Designing a minibinder against an actinomycete ketosteroid isomerase-like protein

A phenylalanine on a helix is the landmark of this site on the ketosteroid isomerase-like protein from Actinomycetes, with a proline-rich loop and a C-terminal helix nearby. The starting design, a 94-residue minibinder, laid a five-stranded sheet across them. All structures and binding outcomes here were computed, with no measured affinities behind them.

Target sequence: MNATGIVEKALRAGREQDGEALAALMAPDGWIEWPFRPPGAPARMTGRARIREFLAGANGLIRFDEYRNVVIHETTDPEVVIAEYDVEGTVVASGAPFRQTVIAVFRVRDGLIESYRDYINPLPLIEVLNAT

Starting binder sequence: GVTTWVLLQIKLPAKDVNNLEILRKALAEKMKESIPGQPADEFEIESVDVLAKEVGLERLIVRAGDKRYKIILTKALSKDGKPAYVFFWAGQLN

The predicted pose of the binder on its target:
């Protein structure tokens, strides 16, 4: 499966909030990074096993309802793929809408994700936390 | 309001995740390790509000010494009864 196909699976796992599916796409020594994040959130999580454990507890605050405006860019490096998308969701506690624009940069090697830079927008999340 | 949020995780045996005293001790230890300036000595859960039971979402107000925190947590069990994961945001209240 080429890099674009792996990225499509990763986006589907994210949309479905399926942490096990996302972890299974990670290389054993792969990592996720969050360049933008609330203070105190992890900047980087290395290792499939560590990522699996982290993602197992990461659901419940916000329900993702839809990914919109999905664009997947292939680059001149066949291992590197960039995705853009908008998350539309719902704050579970209040029913209020949640929206976030994301850019994600993936490096795919041997059919697995070696690195995943998840450029989320942390401001909507901080607003949800403050309101909850 | 809350000035700063931190994101933390603890892992507990599934049988213990709903035991408030075990949860209190686990939260206290993790916050002491992870939040600069968090006092070690006193840690009390002042309130627990269940926000969405189906996803294990709860809000706690805790007192750690002379500081109070809002904790927003989720309790997740694996499909095959493995340990519970408690993923939580902690924000110091003014």
């Amino acid at each position: 499966m080429n890099a674009t196909g792996i990225v499509e699976k990763a986006l589907r796992a994210g949309r479905e909030q399926d942490g096990e599916a996302l972890a299974a796409l990670m290389a054993p020594d792969g990592w996720i990074e969050w360049p933008f994040r609330p203070p105190g959130a992890p900047a980087r999580m290395t290792g499939r096993a560590r990522i699996r454990e982290f993602l197992a507890g990461a659901n419940g605050l916000i329900r993702f309802d839809e990914y919109r405006n999905v664009v997947i860019h292939e680059t001149t490096d066949p291992e590197v793929v960039i995705a853009e998308y908008d998350v539309e969701g719902t704050v579970v506690a209040s029913g209020a809408p949640f929206r976030q624009t994301v850019i994600a940069v993936f490096r795919v090697r041997d059919g697995l994700i070696e690195s995943y830079r998840d450029y989320i927008n942390p401001l909507p999340l901080i607003e949800v936390l403050n309101a909850t | 309001g809350v000035t700063t949020w931190v994101l933390l995780q603890i892992k507990l045996p599934a049988k213990d995740v709903n035991n408030l005293e075990i949860l209190r001790k686990a939260l206290a230890e993790k916050m002491k390790e992870s939040i600069p300036g968090q006092p070690a000595d006193e840690f009390e859960i002042e309130s627990v509000d269940v926000l969405a039971k189906e996803v294990g979402l709860e809000r706690l107000i805790v007192r750690a010494g002379d500081k109070r925190y809002k904790i927003i947590l989720t309790k997740a069990l694996s499909k095959d009864g493995k340990p519970a994961y408690v993923f939580f945001w902690a924000g110091q209240l003014n």

Every mutation was in the binder, and each variant was compared with the parent sequence, meaning the best design up to that point.

Leu51→Asp + Lys70→Gly came out far behind in the prediction, with no reliable bound arrangement. Leu51, in strand 2, had rested on target Ala93, while Lys70, in strand 4, had hydrogen-bonded to the backbone of target Leu129 and Asn130. Charging a nonpolar contact or deleting that lysine side chain could each have been costly.

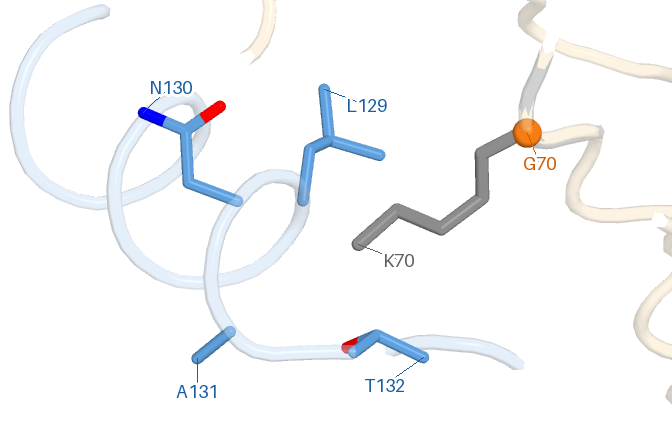
Lys70→Gly overlaid on the earlier pose near target Leu129 to Thr132, with the old side chain gray, the new residue orange and the target blue. In every panel, a dashed line is a polar contact in that particular model; only those that persist from model to model count as bonds in the text.

Leu8→Gly + Glu54→Lys was predicted to stabilize the complex and became the parent sequence. Neither binder position, in strand 1 and a loop respectively, touched the target steadily before or after, so contacts did not explain the gain.

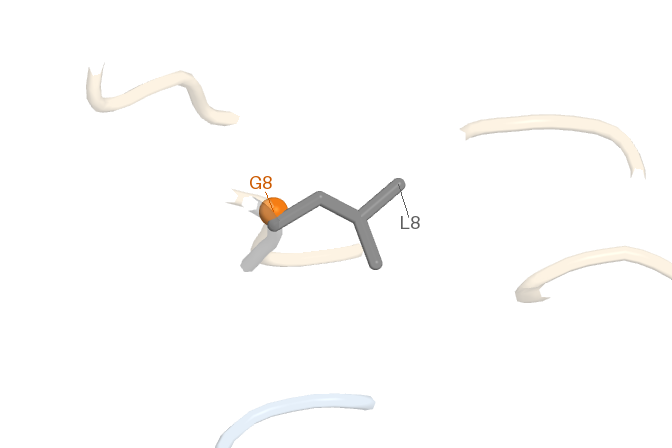
Leu8→Gly, with no target residue close enough to draw.

Gln9→Glu + Lys70→Arg + Phe87→Glu was predicted to destabilize the complex severely, leaving its geometry uncertain. Gln9 had hydrogen-bonded to the backbone of target Glu53 and Phe54, and Phe87 had covered target Phe54, Gly57 and Ala58. Two new acids near that helix may have been repelled by its glutamate, although the lysine's bonds to the target's C-terminal backbone were also at stake.

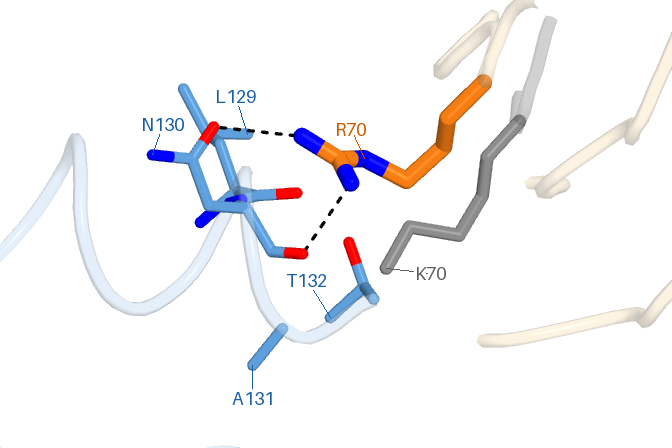
Lys70→Arg beside target Leu129, Asn130, Ala131 and Thr132.

Thr4→Tyr + Phe87→Gln came out ahead in the prediction and was carried forward. In the binder's N-terminal loop, tyrosine extended a contact with target Pro39 to Gly40. In strand 5, glutamine stayed against target Phe54 and Gly57 and added a hydrogen bond to the Phe54 backbone, which a phenyl ring cannot make. Binder Val2 and Trp5 also gained backbone bonds, to target Asn130 and Ala41 respectively. Either mutation could have driven the gain.

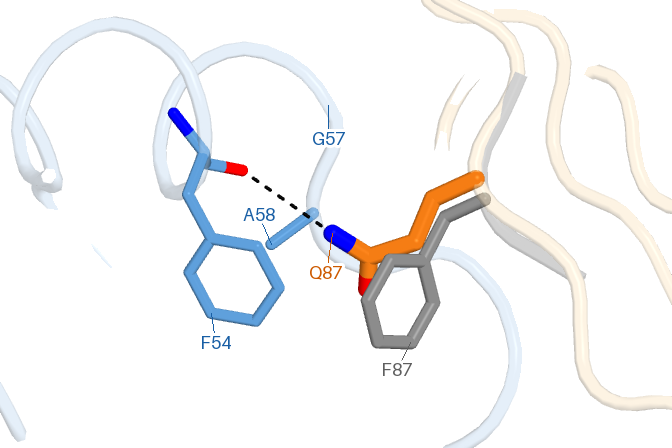
Phe87→Gln beside target Phe54, Gly57 and Ala58.

Tyr4→Arg + Tyr85→Arg left the prediction about level, and the parent sequence stayed. Arg4 kept target Pro39 but lost Gly40, while Arg85, in strand 5, turned a hydrogen bond with target Glu53 into a salt bridge. An exposed charge pair competes with water, which may have limited its value.

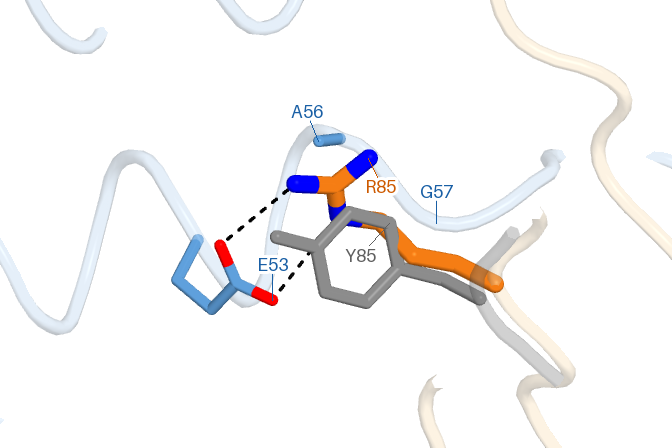
Tyr85→Arg beside target Glu53, Ala56 and Gly57.

Thr3→Trp + Lys11→Arg made little predicted difference. The tryptophan settled on target Leu123 and Ile126, where threonine had made only glancing contacts, but the arginine in strand 1 lost the lysine's salt bridge to target Glu53. A gain and a loss may have cancelled.

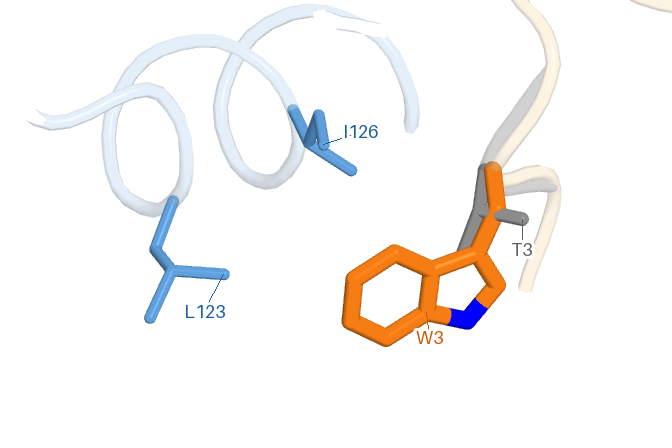
Thr3→Trp beside target Leu123 and Ile126.

With Leu51→Trp + Gln87→Lys + Trp89→Phe, the design fell far behind in the prediction. Trp51 still met target Ala93, and Lys87 bonded to the backbone of target Phe54 and Gly57. The clearest loss was in strand 5, where Trp89 had spanned the target's loop, at Pro38 and Ala41, and its C-terminal helix, at Leu125 and Leu129. The smaller phenylalanine reached only the leucines.

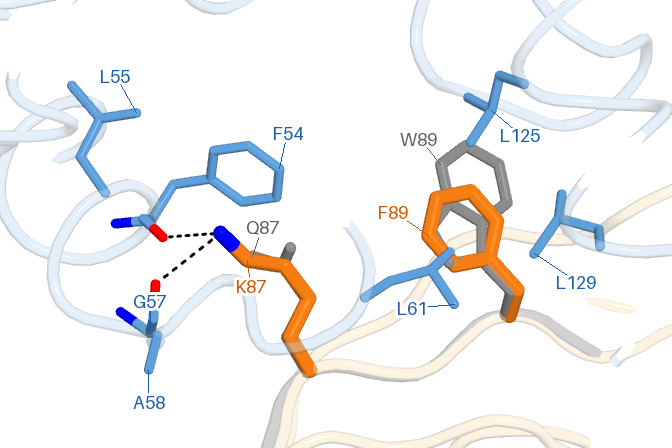
Gln87→Lys + Trp89→Phe among target Phe54, Gly57, Leu125, Leu129 and their neighbors.

Gln9→Asp + Tyr85→Phe was roughly neutral in the prediction. Asp9 gave up target Glu53 and Phe54 for a salt bridge with target Arg50. Phe85 lost the hydroxyl's bond to Glu53 but still lay on that residue and Ala56. An acid at binder position 9 was therefore tolerable here, perhaps because it found a positive partner.

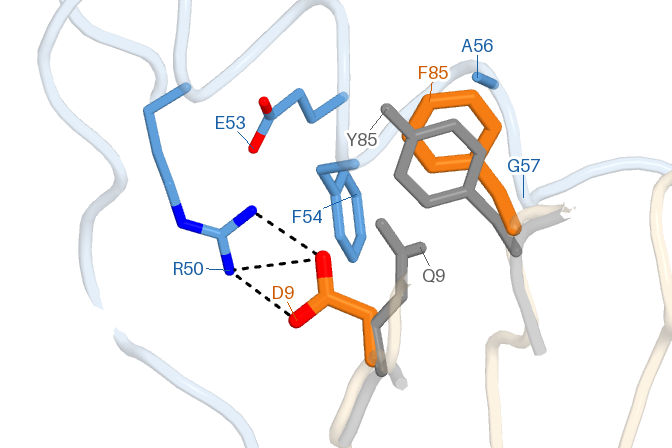
Gln9→Asp + Tyr85→Phe near target Arg50, Glu53, Phe54, Ala56 and Gly57.

Val6→Ala + Arg59→Lys also ran about even in the prediction. Binder position 6 only brushed target Pro39 and Gly40 with either side chain. In strand 3, lysine preserved arginine's hydrogen bond to the backbone of target Thr132, suggesting that either long, basic donor could serve.

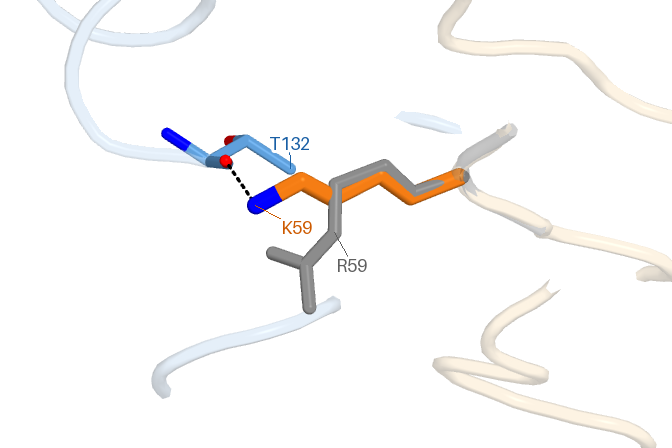
Arg59→Lys beside target Thr132.

Leu7→Trp + Arg59→Gly was predicted to destabilize the complex sharply. Glycine abandoned target Thr132. In strand 1, tryptophan retained leucine's contacts with target Ala41, Pro42 and Phe54, but its backbone bond shifted from target Gly40 to Pro39, and binder Tyr4 lost both of those residues. The bulky ring may have disturbed the loop pairing, though the missing arginine could matter as much.

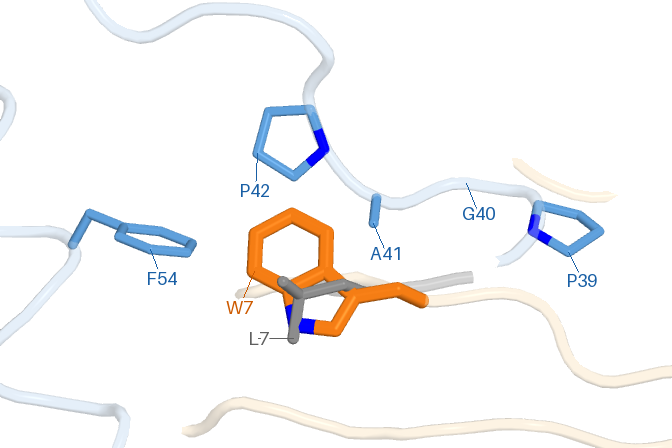
Leu7→Trp beside target Pro39 to Pro42 and Phe54.

Gln9→Tyr + Leu51→Thr + Gln87→Asn finished far behind in the prediction. Tyr9 hydrogen-bonded to target Glu53, and Thr51 kept target Ala93. Asn87 retained the backbone bond to target Phe54 but no longer packed against that residue. Being one carbon shorter than glutamine may have cost it that contact, although the modest contact changes hardly explained so large a drop.

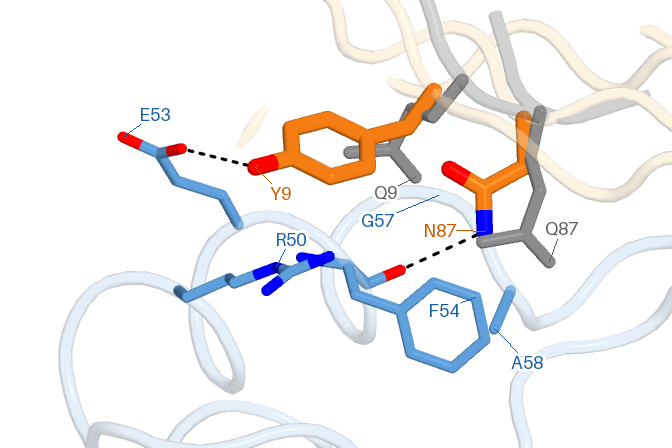
Gln9→Tyr + Gln87→Asn near target Arg50, Glu53, Phe54, Gly57 and Ala58.

For Leu7→Met + Ile72→Thr, the prediction was a strong destabilization of the complex. Methionine kept leucine's packing partners but lost the backbone bond to target Gly40, and binder Trp5 lost its bond to target Ala41. In strand 4, the smaller, more polar threonine lost target Leu129. Both the loop pairing and the nonpolar cover on the helix had thinned.

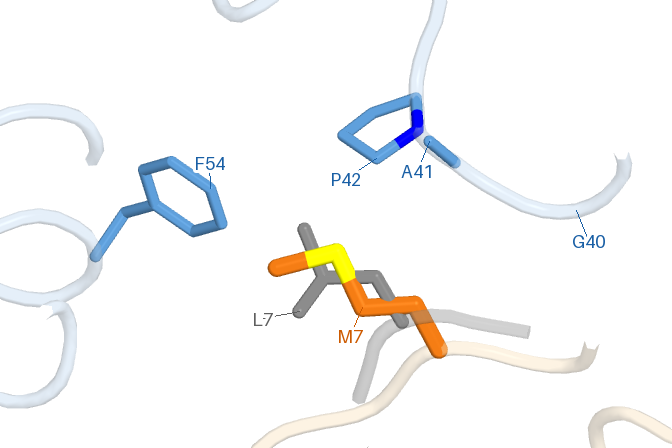
Leu7→Met beside target Gly40, Ala41, Pro42 and Phe54.

Trp5→Phe + Gln87→Ser + Trp89→Ile came out a long way behind in the prediction. All three side chains shrank. Phe5 touched target Pro38 but lost Asn130 and the backbone bond to Ala41, Ser87 no longer reached target Phe54, and Ile89 held only target Leu129. Together they probably left the center of the interface underfilled.

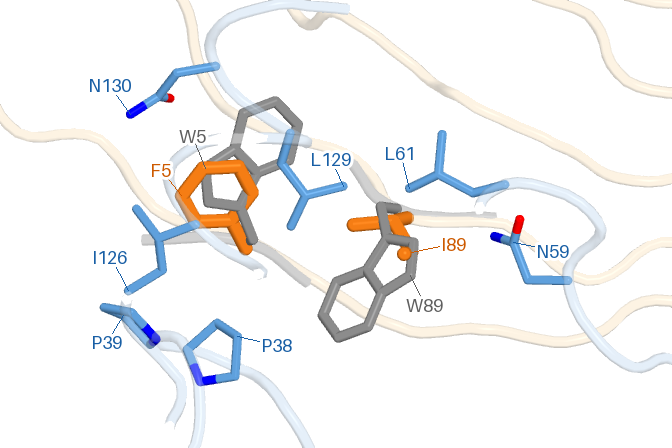
Trp5→Phe + Trp89→Ile among target Pro38, Pro39, Leu61, Ile126, Leu129 and their neighbors.

Tyr4→Ile + Trp5→Phe + Leu51→Lys was predicted to destabilize the complex. Ile4 only grazed target Pro39, and Phe5 again lost target Ala41 and Asn130, while Lys51 maintained the contact with target Ala93. A looser hold by the binder's N-terminal loop was a plausible cause.

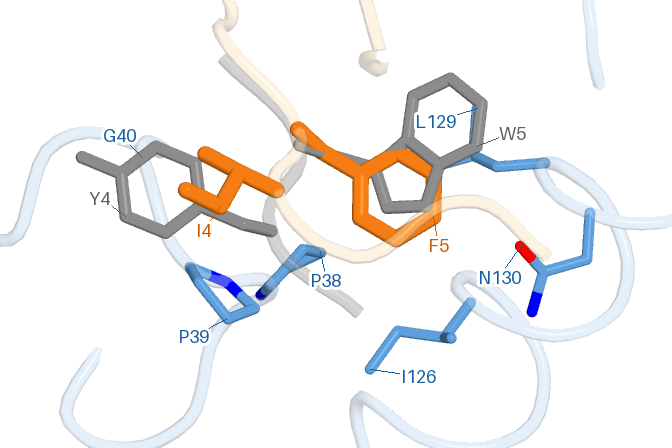
Tyr4→Ile + Trp5→Phe near target Pro38 to Gly40, Ile126, Leu129 and Asn130.

Gln38→Leu + Pro39→Lys + Pro83→Val moved ahead in the prediction and became the parent sequence. None of these binder positions contacted the target steadily, before or after. Valine suits a strand better than proline, so the change in strand 5 may have helped the fold, but it was never separated from the two loop mutations.

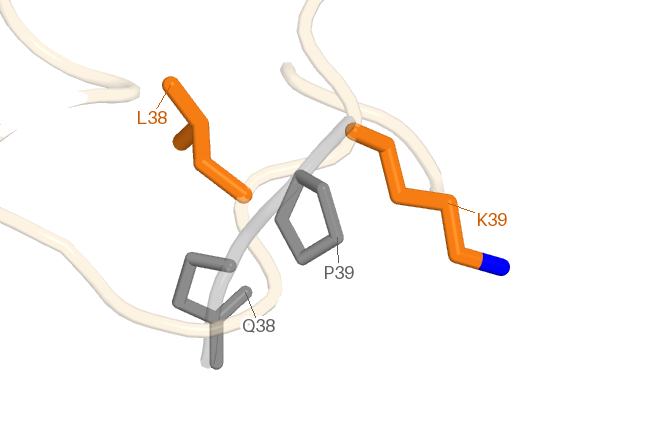
Binder mutations Gln38→Leu + Pro39→Lys, with no target residue close enough to draw.

Val2→His + Gln9→Phe + Ala76→Val came out behind in the prediction. His2 kept the backbone bond to target Asn130, and Val76, in strand 4, added target Ala56 to its contact with Gly57. Phe9 spread over target Met45, Arg50, Glu53 and Phe54 but lost glutamine's hydrogen bond. Broader packing did not pay off, and the contacts left the reason unclear.

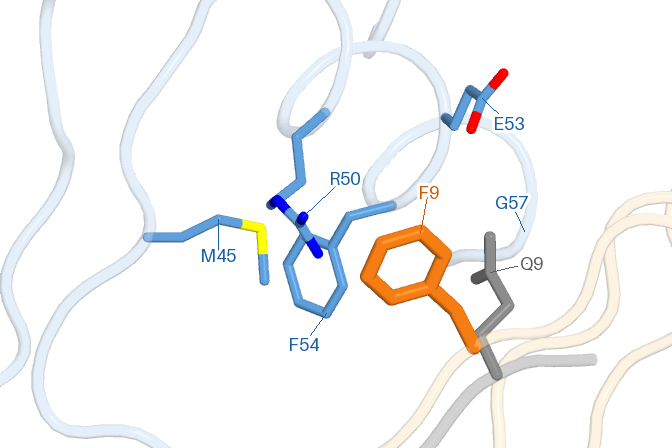
Gln9→Phe among target Met45, Arg50, Glu53, Phe54 and Gly57.

Gly1→Leu + Leu57→Asn + Ala76→Gln was predicted to destabilize the complex. Leu1 made no lasting contact, and Gln76 added a bond to the backbone of target Asn59. In strand 3, Leu57 had covered target Leu61, Val92 and Ala93, a patch the polar asparagine scarcely reached. That lost hydrophobic contact was the likeliest cost.

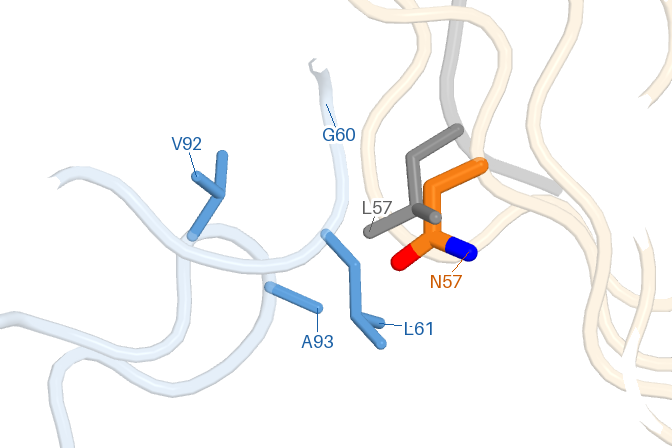
Leu57→Asn near target Gly60, Leu61, Val92 and Ala93.

The best design overall carried Thr4→Tyr + Leu8→Gly + Gln38→Leu + Pro39→Lys + Glu54→Lys + Pro83→Val + Phe87→Gln. It came out far ahead of the start in the prediction, with a confidently modelled interface.

Final binder sequence: GVTYWVLGQIKLPAKDVNNLEILRKALAEKMKESIPGLKADEFEIESVDVLAKKVGLERLIVRAGDKRYKIILTKALSKDGKVAYVQFWAGQLN

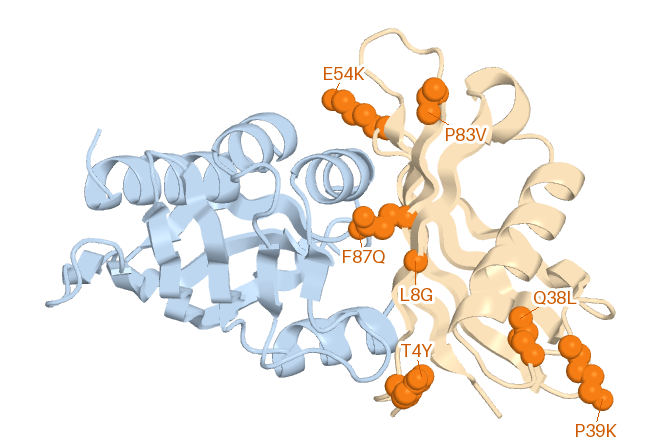
The final complex, with the target pale blue, the binder pale orange and side chains that differ from the start as orange spheres.

The predictions favored a binder that joined the target's proline-rich loop to its C-terminal helix through large aromatics at binder positions 5 and 89, both tryptophan, supported by Leu7 and Ile72. Against target Phe54, they favored neutral Gln87, long enough both to pack and to bond to the backbone. They also favored binder Leu57 on the nonpolar patch around target Leu61, and long, basic side chains at binder positions 59 and 70 facing the target's C-terminal backbone. Binder positions 4, 9 and 85 tolerated some variety. Since mutations always came in groups, these assignments remain inferences, but the predictions argued against shrinking the tryptophans, replacing Leu7, making the nonpolar contacts polar, or reducing the basic residues to glycine.